Our target is the protein component of ribonuclease P from a Planctomycetota bacterium, part of the enzyme that trims the 5′ ends of precursor tRNAs. The site is a mostly helical surface with neighbouring loops, offering a mix of charged, polar and hydrophobic side chains.

Here is the target sequence: MQPSPTDLRFPLARHRLNGAGFQRAYRHGRRARGSSFTVVVHPNGLKVRRMGLSVGKRCWKSAVRRNRVRRVFREAFRLVQAQLPQGIDVVLIASTPRLEPDLHLIQSDLNKLGWKAWRRYHEAHPELGSSETDG

And here is the starting binder, a nanobody: QVQLQESGGGVVGPGGSLRLACAFSGRTSSIFVMAWFRQTPGEERDFVAAISIKGGYTSYGDFVEGRFTITRDNAKNTVNLQMNFLKPEDTADYYCAAQDKNSSYAGYSYWGQGTQVTVSS

Co-folded model of the target and the binder:
């Protein structure tokens, strides 16, 4: 049995952050730190949100555990992304080995932290989020 | 400690317009995102729109397709949802919700009681 039509029902490719986008968000984005993970955001000039993940071997040496964490983060993003500001790249950084992947909690935190990081981005770049200009 | 009250729901024909309002009161200084959700009986809530109180940054659910506009009036502590080109599929209870930046609970901490929107021919 081939896992095939499921991939087409979840158009993750257009929501996947490429390497250049990941580095840009990581270096120049703004972040909000939660108890279990950090969210970094950067505008992307598109009409879609894209997601990148950082699930490090230092926190989880088991590939099975890392893949479980990645799977839950991807599902949380799929469920929440429409509620986040449009046109952002989002990097999720899983930074504690004690994180248990609980989909409901990660959904709630992702929403709150995404908006908080975006507010911080526009506070640092006021020309992007305001019609108020120097006269 | 924050109260939300929706208004503006009603019955319209297809293609019609409605403007919903959400007044928020109480200890509002920590509210940083306001949102609208909708729900039909037996279904989960659908996200409609959100706006940040500072900066006015917005987000919309995919089904909105440019038909709705969320705005805020910080002086009056209100958030409005202008709904145009309404379809029968938009029939639902519409709920206002608020995120509190100081709450330990992630997500939307406060919810209104809802206002019904009915689109029928």
């Amino acid at each position: 049995m081939q896992p095939s039509p499921t991939d087409l029902r979840f158009p993750l490719a257009r929501h996947r952050l490429n390497g250049a986008g990941f580095q840009r968000a990581y270096r120049h984005g703004r972040r909000a730190r939660g108890s279990s993970f950090t969210v970094v955001v950067h505008p992307n000039g598109l009409k879609v949100r894209r997601m990148g993940l950082s699930v490090g071997k230092r926190c989880w040496k088991s590939a099975v555990r890392r893949n479980r964490v990645r799977r839950v983060f991807r599902e949380a993003f799929r469920l929440v992304q429409a509620q986040l500001p449009q046109g952002i790249d989002v990097v999720l950084i899983a930074s504690t080995p004690r994180l248990e992947p609980d989909l409901h909690l990660i959904q709630s935190d992702l929403n709150k932290l995404g908006w908080k990081a975006w507010r911080r981005y526009h506070e640092a770049h006021p020309e992007l989020g305001s019609s108020e200009t120097d006269g | 400690q924050v109260q939300l009250q929706e208004s503006g729901g009603g019955v319209v024909g297809p293609g019609g317009s409605l403007r919903l309002a959400c007044a928020f009161s109480g200890r509002t200084s920590s509210i940083f995102v306001m949102a609208w959700f909708r729900q039909t009986p037996g279904e989960e809530r659908d996200f409609v729109a959100a706006i940040s109180i500072k900066g006015g940054y917005t987000s919309y659910g995919d089904f909105v397709e440019g038909r709705f506009t969320i705005t805020r009036d910080n002086a009056k502590n209100t958030v409005n949802l202008q709904m145009n080109f309404l379809k029968p599929e938009d029939t639902a209870d519409y709920y206002c919700a608020a995120q509190d930046k100081n709450s330990s609970y992630a997500g939307y901490s406060y919810w209104g009681q809802g206002t019904q929107v009915t689109v029928s021919s």

Residues are numbered sequentially along each chain, without an antibody numbering scheme. Every structure and outcome you will see is computed, and none has been tested at the bench. Each round mutates the best design so far, which we call the baseline.

We begin with Y57V, in the binder's CDR2. The starting design has no reliable pose on the target, so we cannot say what Tyr57 touches. The predicted effect on binding, judged against the baseline, is a reduction. The smaller, branched valine yields no reliable pose either, so contacts offer no explanation.

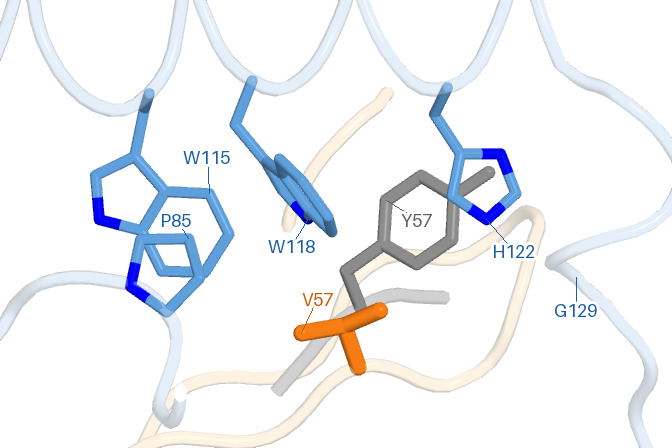
Y57V with target Trp115, Trp118 and His122, the old side chain in gray, the new one in orange and target residues in blue. Each close-up shows one of several predicted models, with close polar atoms joined by dashes; the description keeps to bonds found in a majority of the models.

Round two tries Y57N, replacing the same tyrosine, its partners still unknown, with a polar amide. Modelled binding after this mutation is reduced. The placement stays uncertain, and we keep the tyrosine.

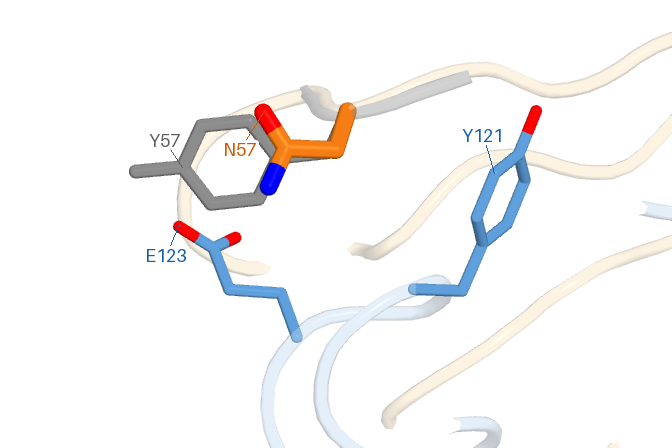
Y57N with target Tyr121 and Glu123, the old binder laid onto the new pose.

Now to CDR3 and Y108I, where the binder's Tyr108 likewise has no assignable contacts. Compared with the baseline, this is predicted to reduce affinity. Isoleucine keeps the hydrophobicity without the ring, but no dependable pose tells us why that should matter.

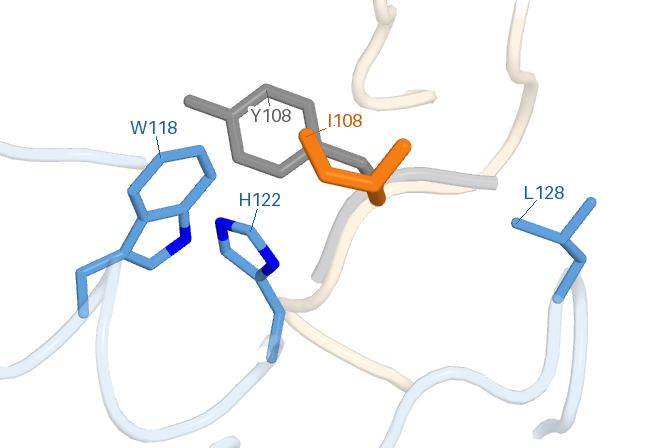
Y108I with target Trp118, His122 and Leu128, the old binder laid onto the new pose.

Round four is S59R, swapping a small CDR2 serine with no known partner for a long cation. With arginine in place, the binder is expected to hold the target more loosely. Its position remains unresolved, and the baseline stands.

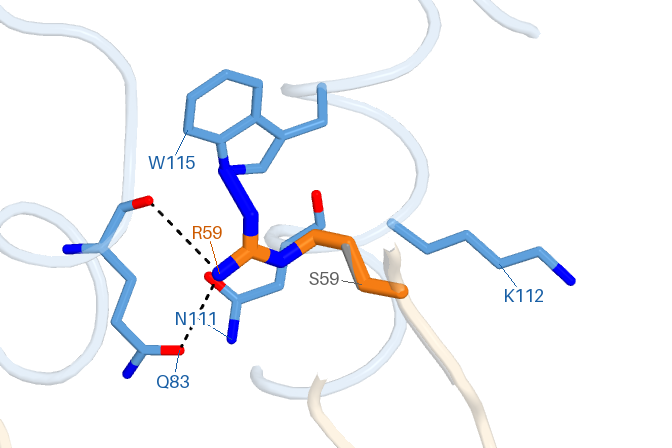
S59R with target Gln83, Asn111, Lys112 and Trp115, the old binder laid onto the new pose.

Next, Y57L and S59W together put hydrophobic side chains at those two CDR2 positions, whose contacts are still undefined. The computed effect is a reduction in binding. No convincing pose emerges, and we cannot divide the blame between the mutations.

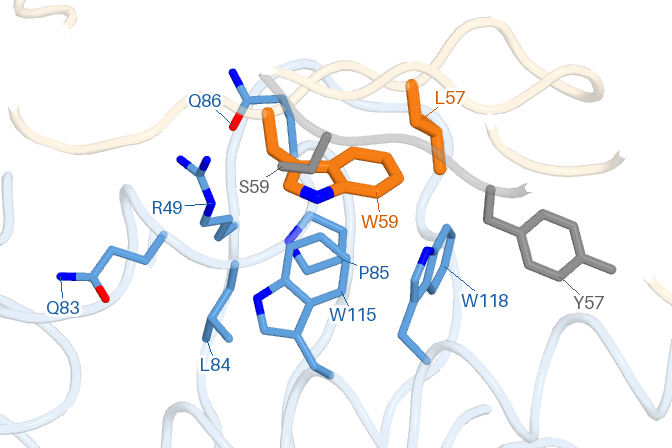
Y57L and S59W with target Gln83, Pro85, Trp115 and Trp118.

Round six, A106V, enlarges a CDR3 alanine that we cannot yet place against the target. Predicted binding after the change is weaker. The variant has no trustworthy pose to explain it, and alanine stays.

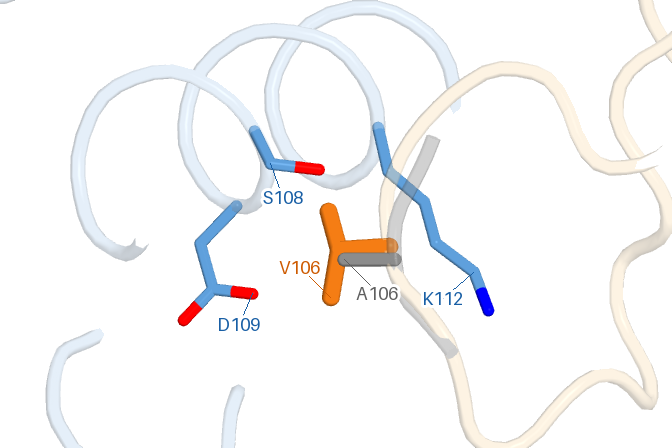
A106V with target Ser108, Asp109 and Lys112.

Then come D100N and S103A, removing a negative charge and a hydroxyl from CDR3 residues with no established partners. The pair is predicted to roughly preserve affinity. Docking is still uncertain, so we learn little about either residue and retain the baseline.

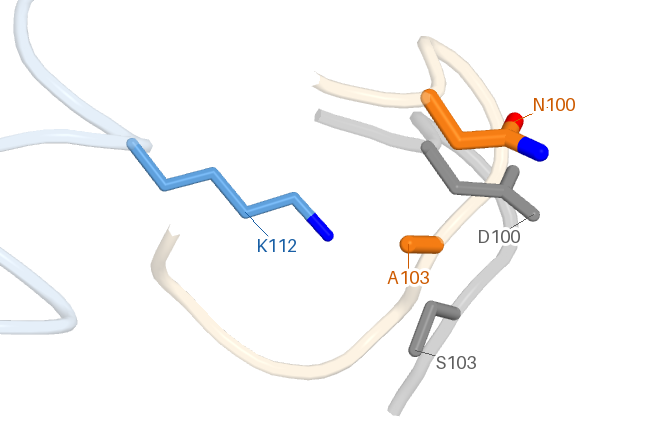
D100N and S103A with target Lys112.

Round eight returns to the binder's Tyr108, still without defined contacts, for Y108Q. Once glutamine is there, the modelled binder binds more loosely. Neither a hydrophobic nor a polar replacement has matched tyrosine, though without a settled pose the reason is unclear.

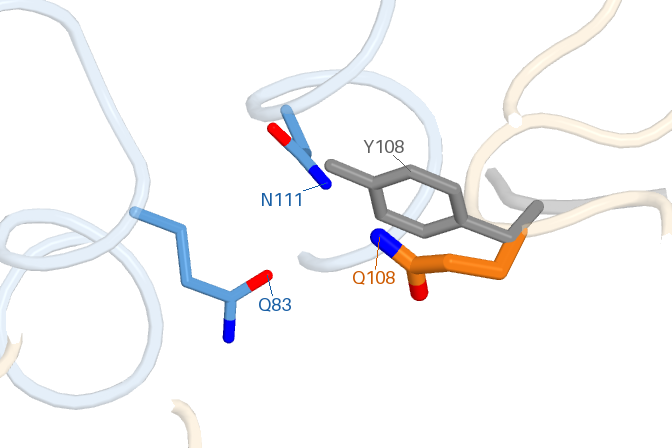
Y108Q with target Gln83 and Asn111.

Round nine, K101D, reverses the charge of a CDR3 lysine that has no assignable contacts. The predicted effect on binding is a large improvement. We now have a credible pose, in which the binder's Asp101 forms salt bridges with target Lys116 and Arg119, plus a backbone hydrogen bond to Lys116. The likely reason is electrostatic: lysine would be repelled by this basic patch, whereas a carboxylate complements it. This becomes our baseline.

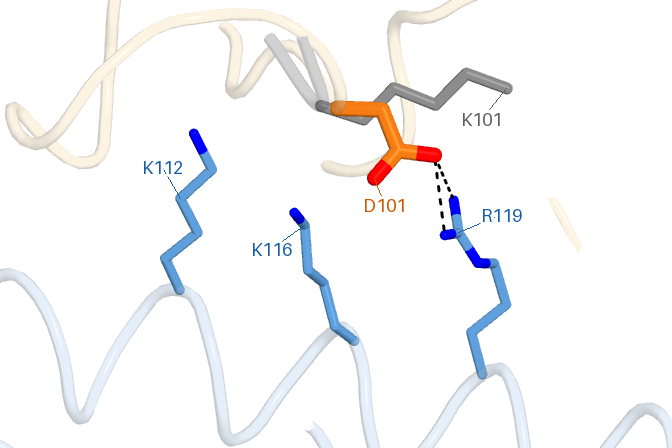
K101D with target Lys112, Lys116 and Arg119.

Round ten combines G55R and D101S. The binder's Gly55, in CDR2, only grazes target His122, while Asp101 holds those salt bridges. Computed binding after the pair is greatly reduced, and the reliable pose is gone. Serine cannot form salt bridges, and arginine adds bulk and positive charge near a basic surface. Either could be responsible, and we keep neither.

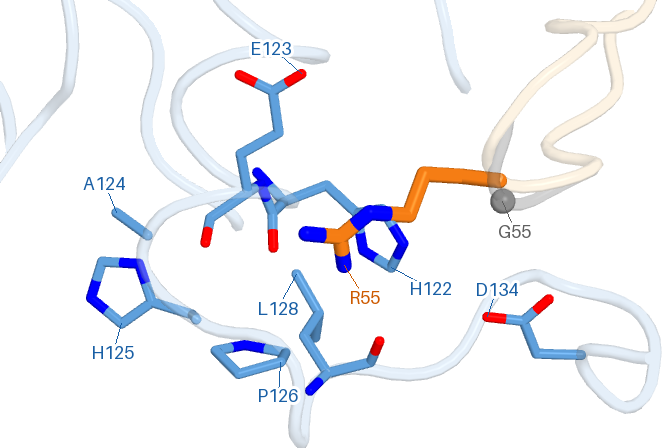
G55R with target His122, Glu123 and Asp134, the variant laid onto the earlier design's pose.

Next is Q99M in CDR3, where the binder's glutamine hydrogen-bonds to target Asn111. Against the baseline, this is predicted to enhance affinity. Methionine gives up that bond and nestles against target Asn111, Lys112 and Trp115, while the binder's Ala106 gains contact with target Asp109. A flexible, nonpolar side chain probably suits the tryptophan ring and the lysine's hydrocarbon stem better than an amide does. We carry Met99 forward.

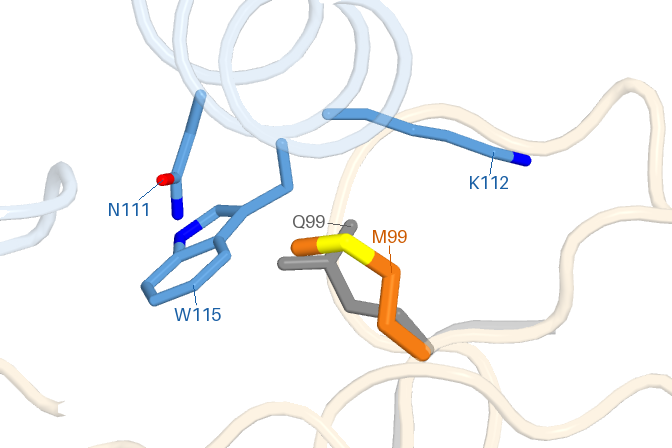
Q99M with target Asn111, Lys112 and Trp115.

Round twelve is S52Y, at a CDR2 serine resting against target Trp115. With tyrosine installed, the binder is expected to bind more loosely. The ring still meets Trp115 and also reaches target Arg119 and His122, so the contacts alone don't explain the loss. Perhaps its bulk crowds a spot that serine already fits. Serine stays.

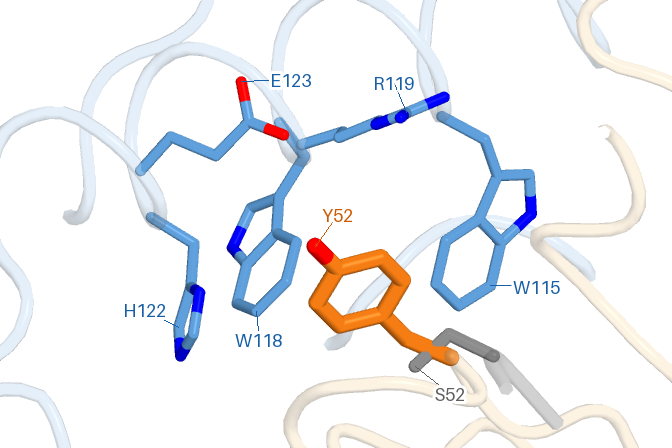
S52Y with target Trp115, Trp118, Arg119 and His122.

Now G55D, on its own. In the current baseline, the binder's Gly55 has no consistent contact with the target. The modelled effect is a large reduction in binding. Aspartate merely brushes target Arg119, His122 and Ser131, although the binder's Tyr57 gains a hydrogen bond to His122. Both variants that replace this glycine, with opposite charges, fare poorly, though the arginine came with another mutation. The loop may need glycine's small size or backbone freedom, and we keep it.

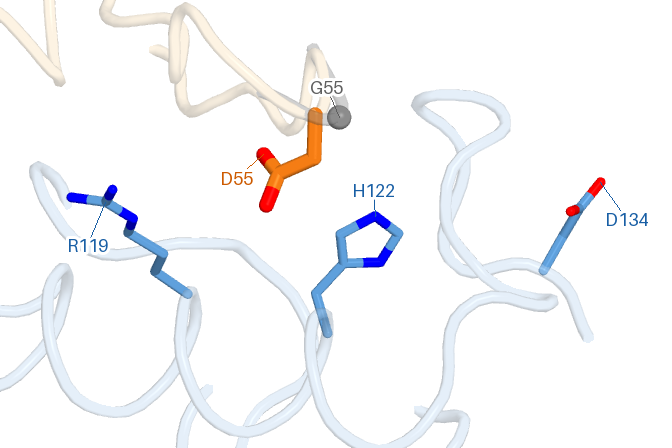
G55D with target Arg119, His122 and Asp134.

Round fourteen tries S103D, at a CDR3 serine linked to target Lys112 by a backbone hydrogen bond. Predicted binding afterwards is essentially unchanged. Aspartate makes only glancing contact with the lysine and forms no salt bridge. Together with the earlier alanine variant, this suggests the side chain here matters little. The baseline holds.

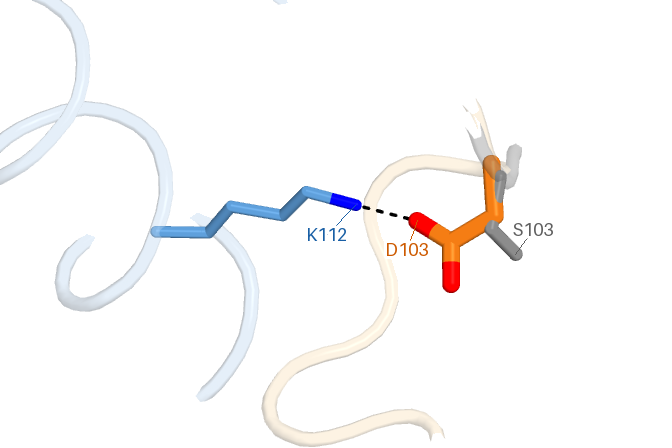
S103D with target Lys112.

Round fifteen pairs K54S in CDR2 with Y105D in CDR3. The binder's Lys54 lightly touches target His122, and its Tyr105 has a backbone hydrogen bond to target Lys112. The pair is predicted to enhance affinity. Ser54 gains a backbone hydrogen bond to His122 and Asp105 keeps the one to Lys112, while the binder's framework residue Phe47 loses contact with target Ala82. Both mutations make the binder less positive, which plausibly suits this basic site, but we cannot credit either alone. Both enter the baseline.

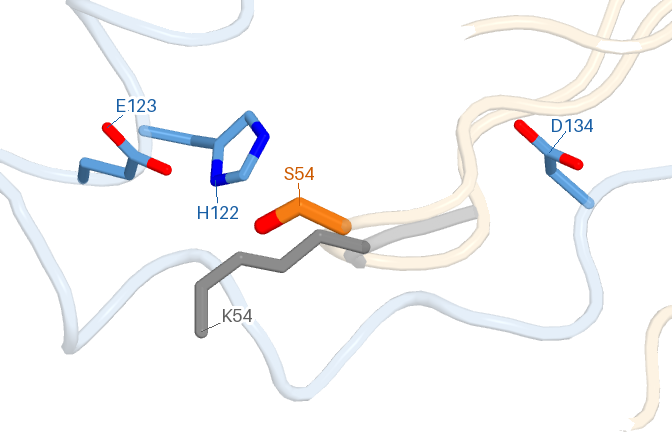
K54S with target His122, Glu123 and Asp134.

Round sixteen is Y57I, and this time we can see the binder's tyrosine lying against target Trp118 and His122. With isoleucine there, the modelled binder holds the target more loosely. Ile57 touches target Pro85 and Trp118 but no longer His122. The binder's Ser54 loses its hydrogen bond to that histidine, although its Ala50 picks up contact with target Trp115. The aromatic ring probably spans Trp118 and His122 in a way smaller side chains cannot, which would also fit the valine, asparagine and leucine variants. We keep tyrosine.

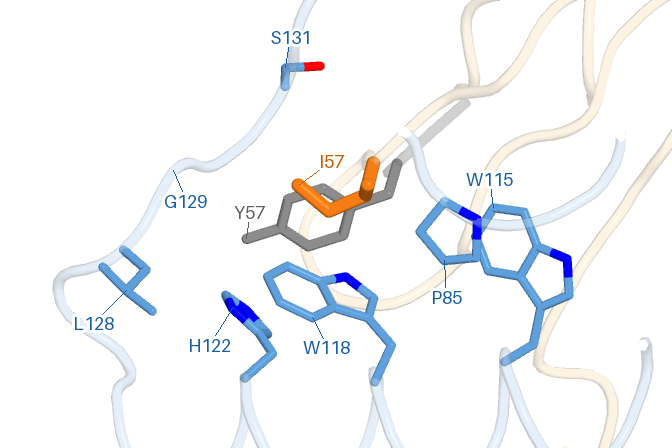
Y57I with target Pro85, Trp115, Trp118 and His122.

So the best design comes from round fifteen and carries K54S, Q99M, K101D and Y105D. It has a confidently modelled interface and is predicted to bind far better than the start.

Here is its sequence: QVQLQESGGGVVGPGGSLRLACAFSGRTSSIFVMAWFRQTPGEERDFVAAISISGGYTSYGDFVEGRFTITRDNAKNTVNLQMNFLKPEDTADYYCAAMDDNSSDAGYSYWGQGTQVTVSS

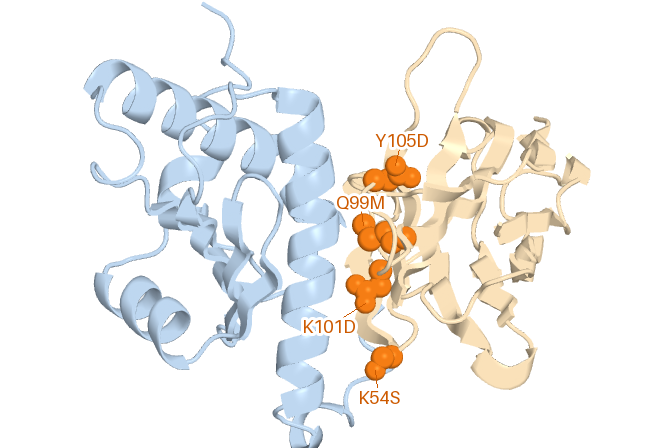
The whole final complex, with the target in pale blue, the binder in pale orange and side chains that differ from the start as orange spheres.

What, then, does this target want? Above all, the predictions favor an acidic residue at binder position 101, facing target Lys116 and Arg119. They favor nonpolar packing around target Trp115, supplied by the binder's Met99 along with Phe32 and Val33 of CDR1, which were never varied. In CDR2 they favor tyrosine at 57, against target Trp118 and His122, a small serine at 52 and glycine at 55.

Backbone hydrogen bonds add to the modelled interface, linking binder positions 100, 103 and 105 to target Lys112, Gly107 to target Ser108, and Ser54 to target His122. Ser54 and Asp105 are supported only as a pair. At the edges, the binder's Phe47 and Ser59 meet target Gln83, and its Ala106 sits against target Ser108 and Asp109.

The predictions argue against lysine at binder position 101, added bulk at 52 and replacing Gly55 or Tyr57. More tentatively, since those rounds lacked a reliable pose, they discourage larger residues at 59 and 106 and replacing Tyr108. And they favor placing negative charge with care: aspartate helps greatly at 101, where it forms salt bridges, makes little difference at 103 and costs a great deal at 55.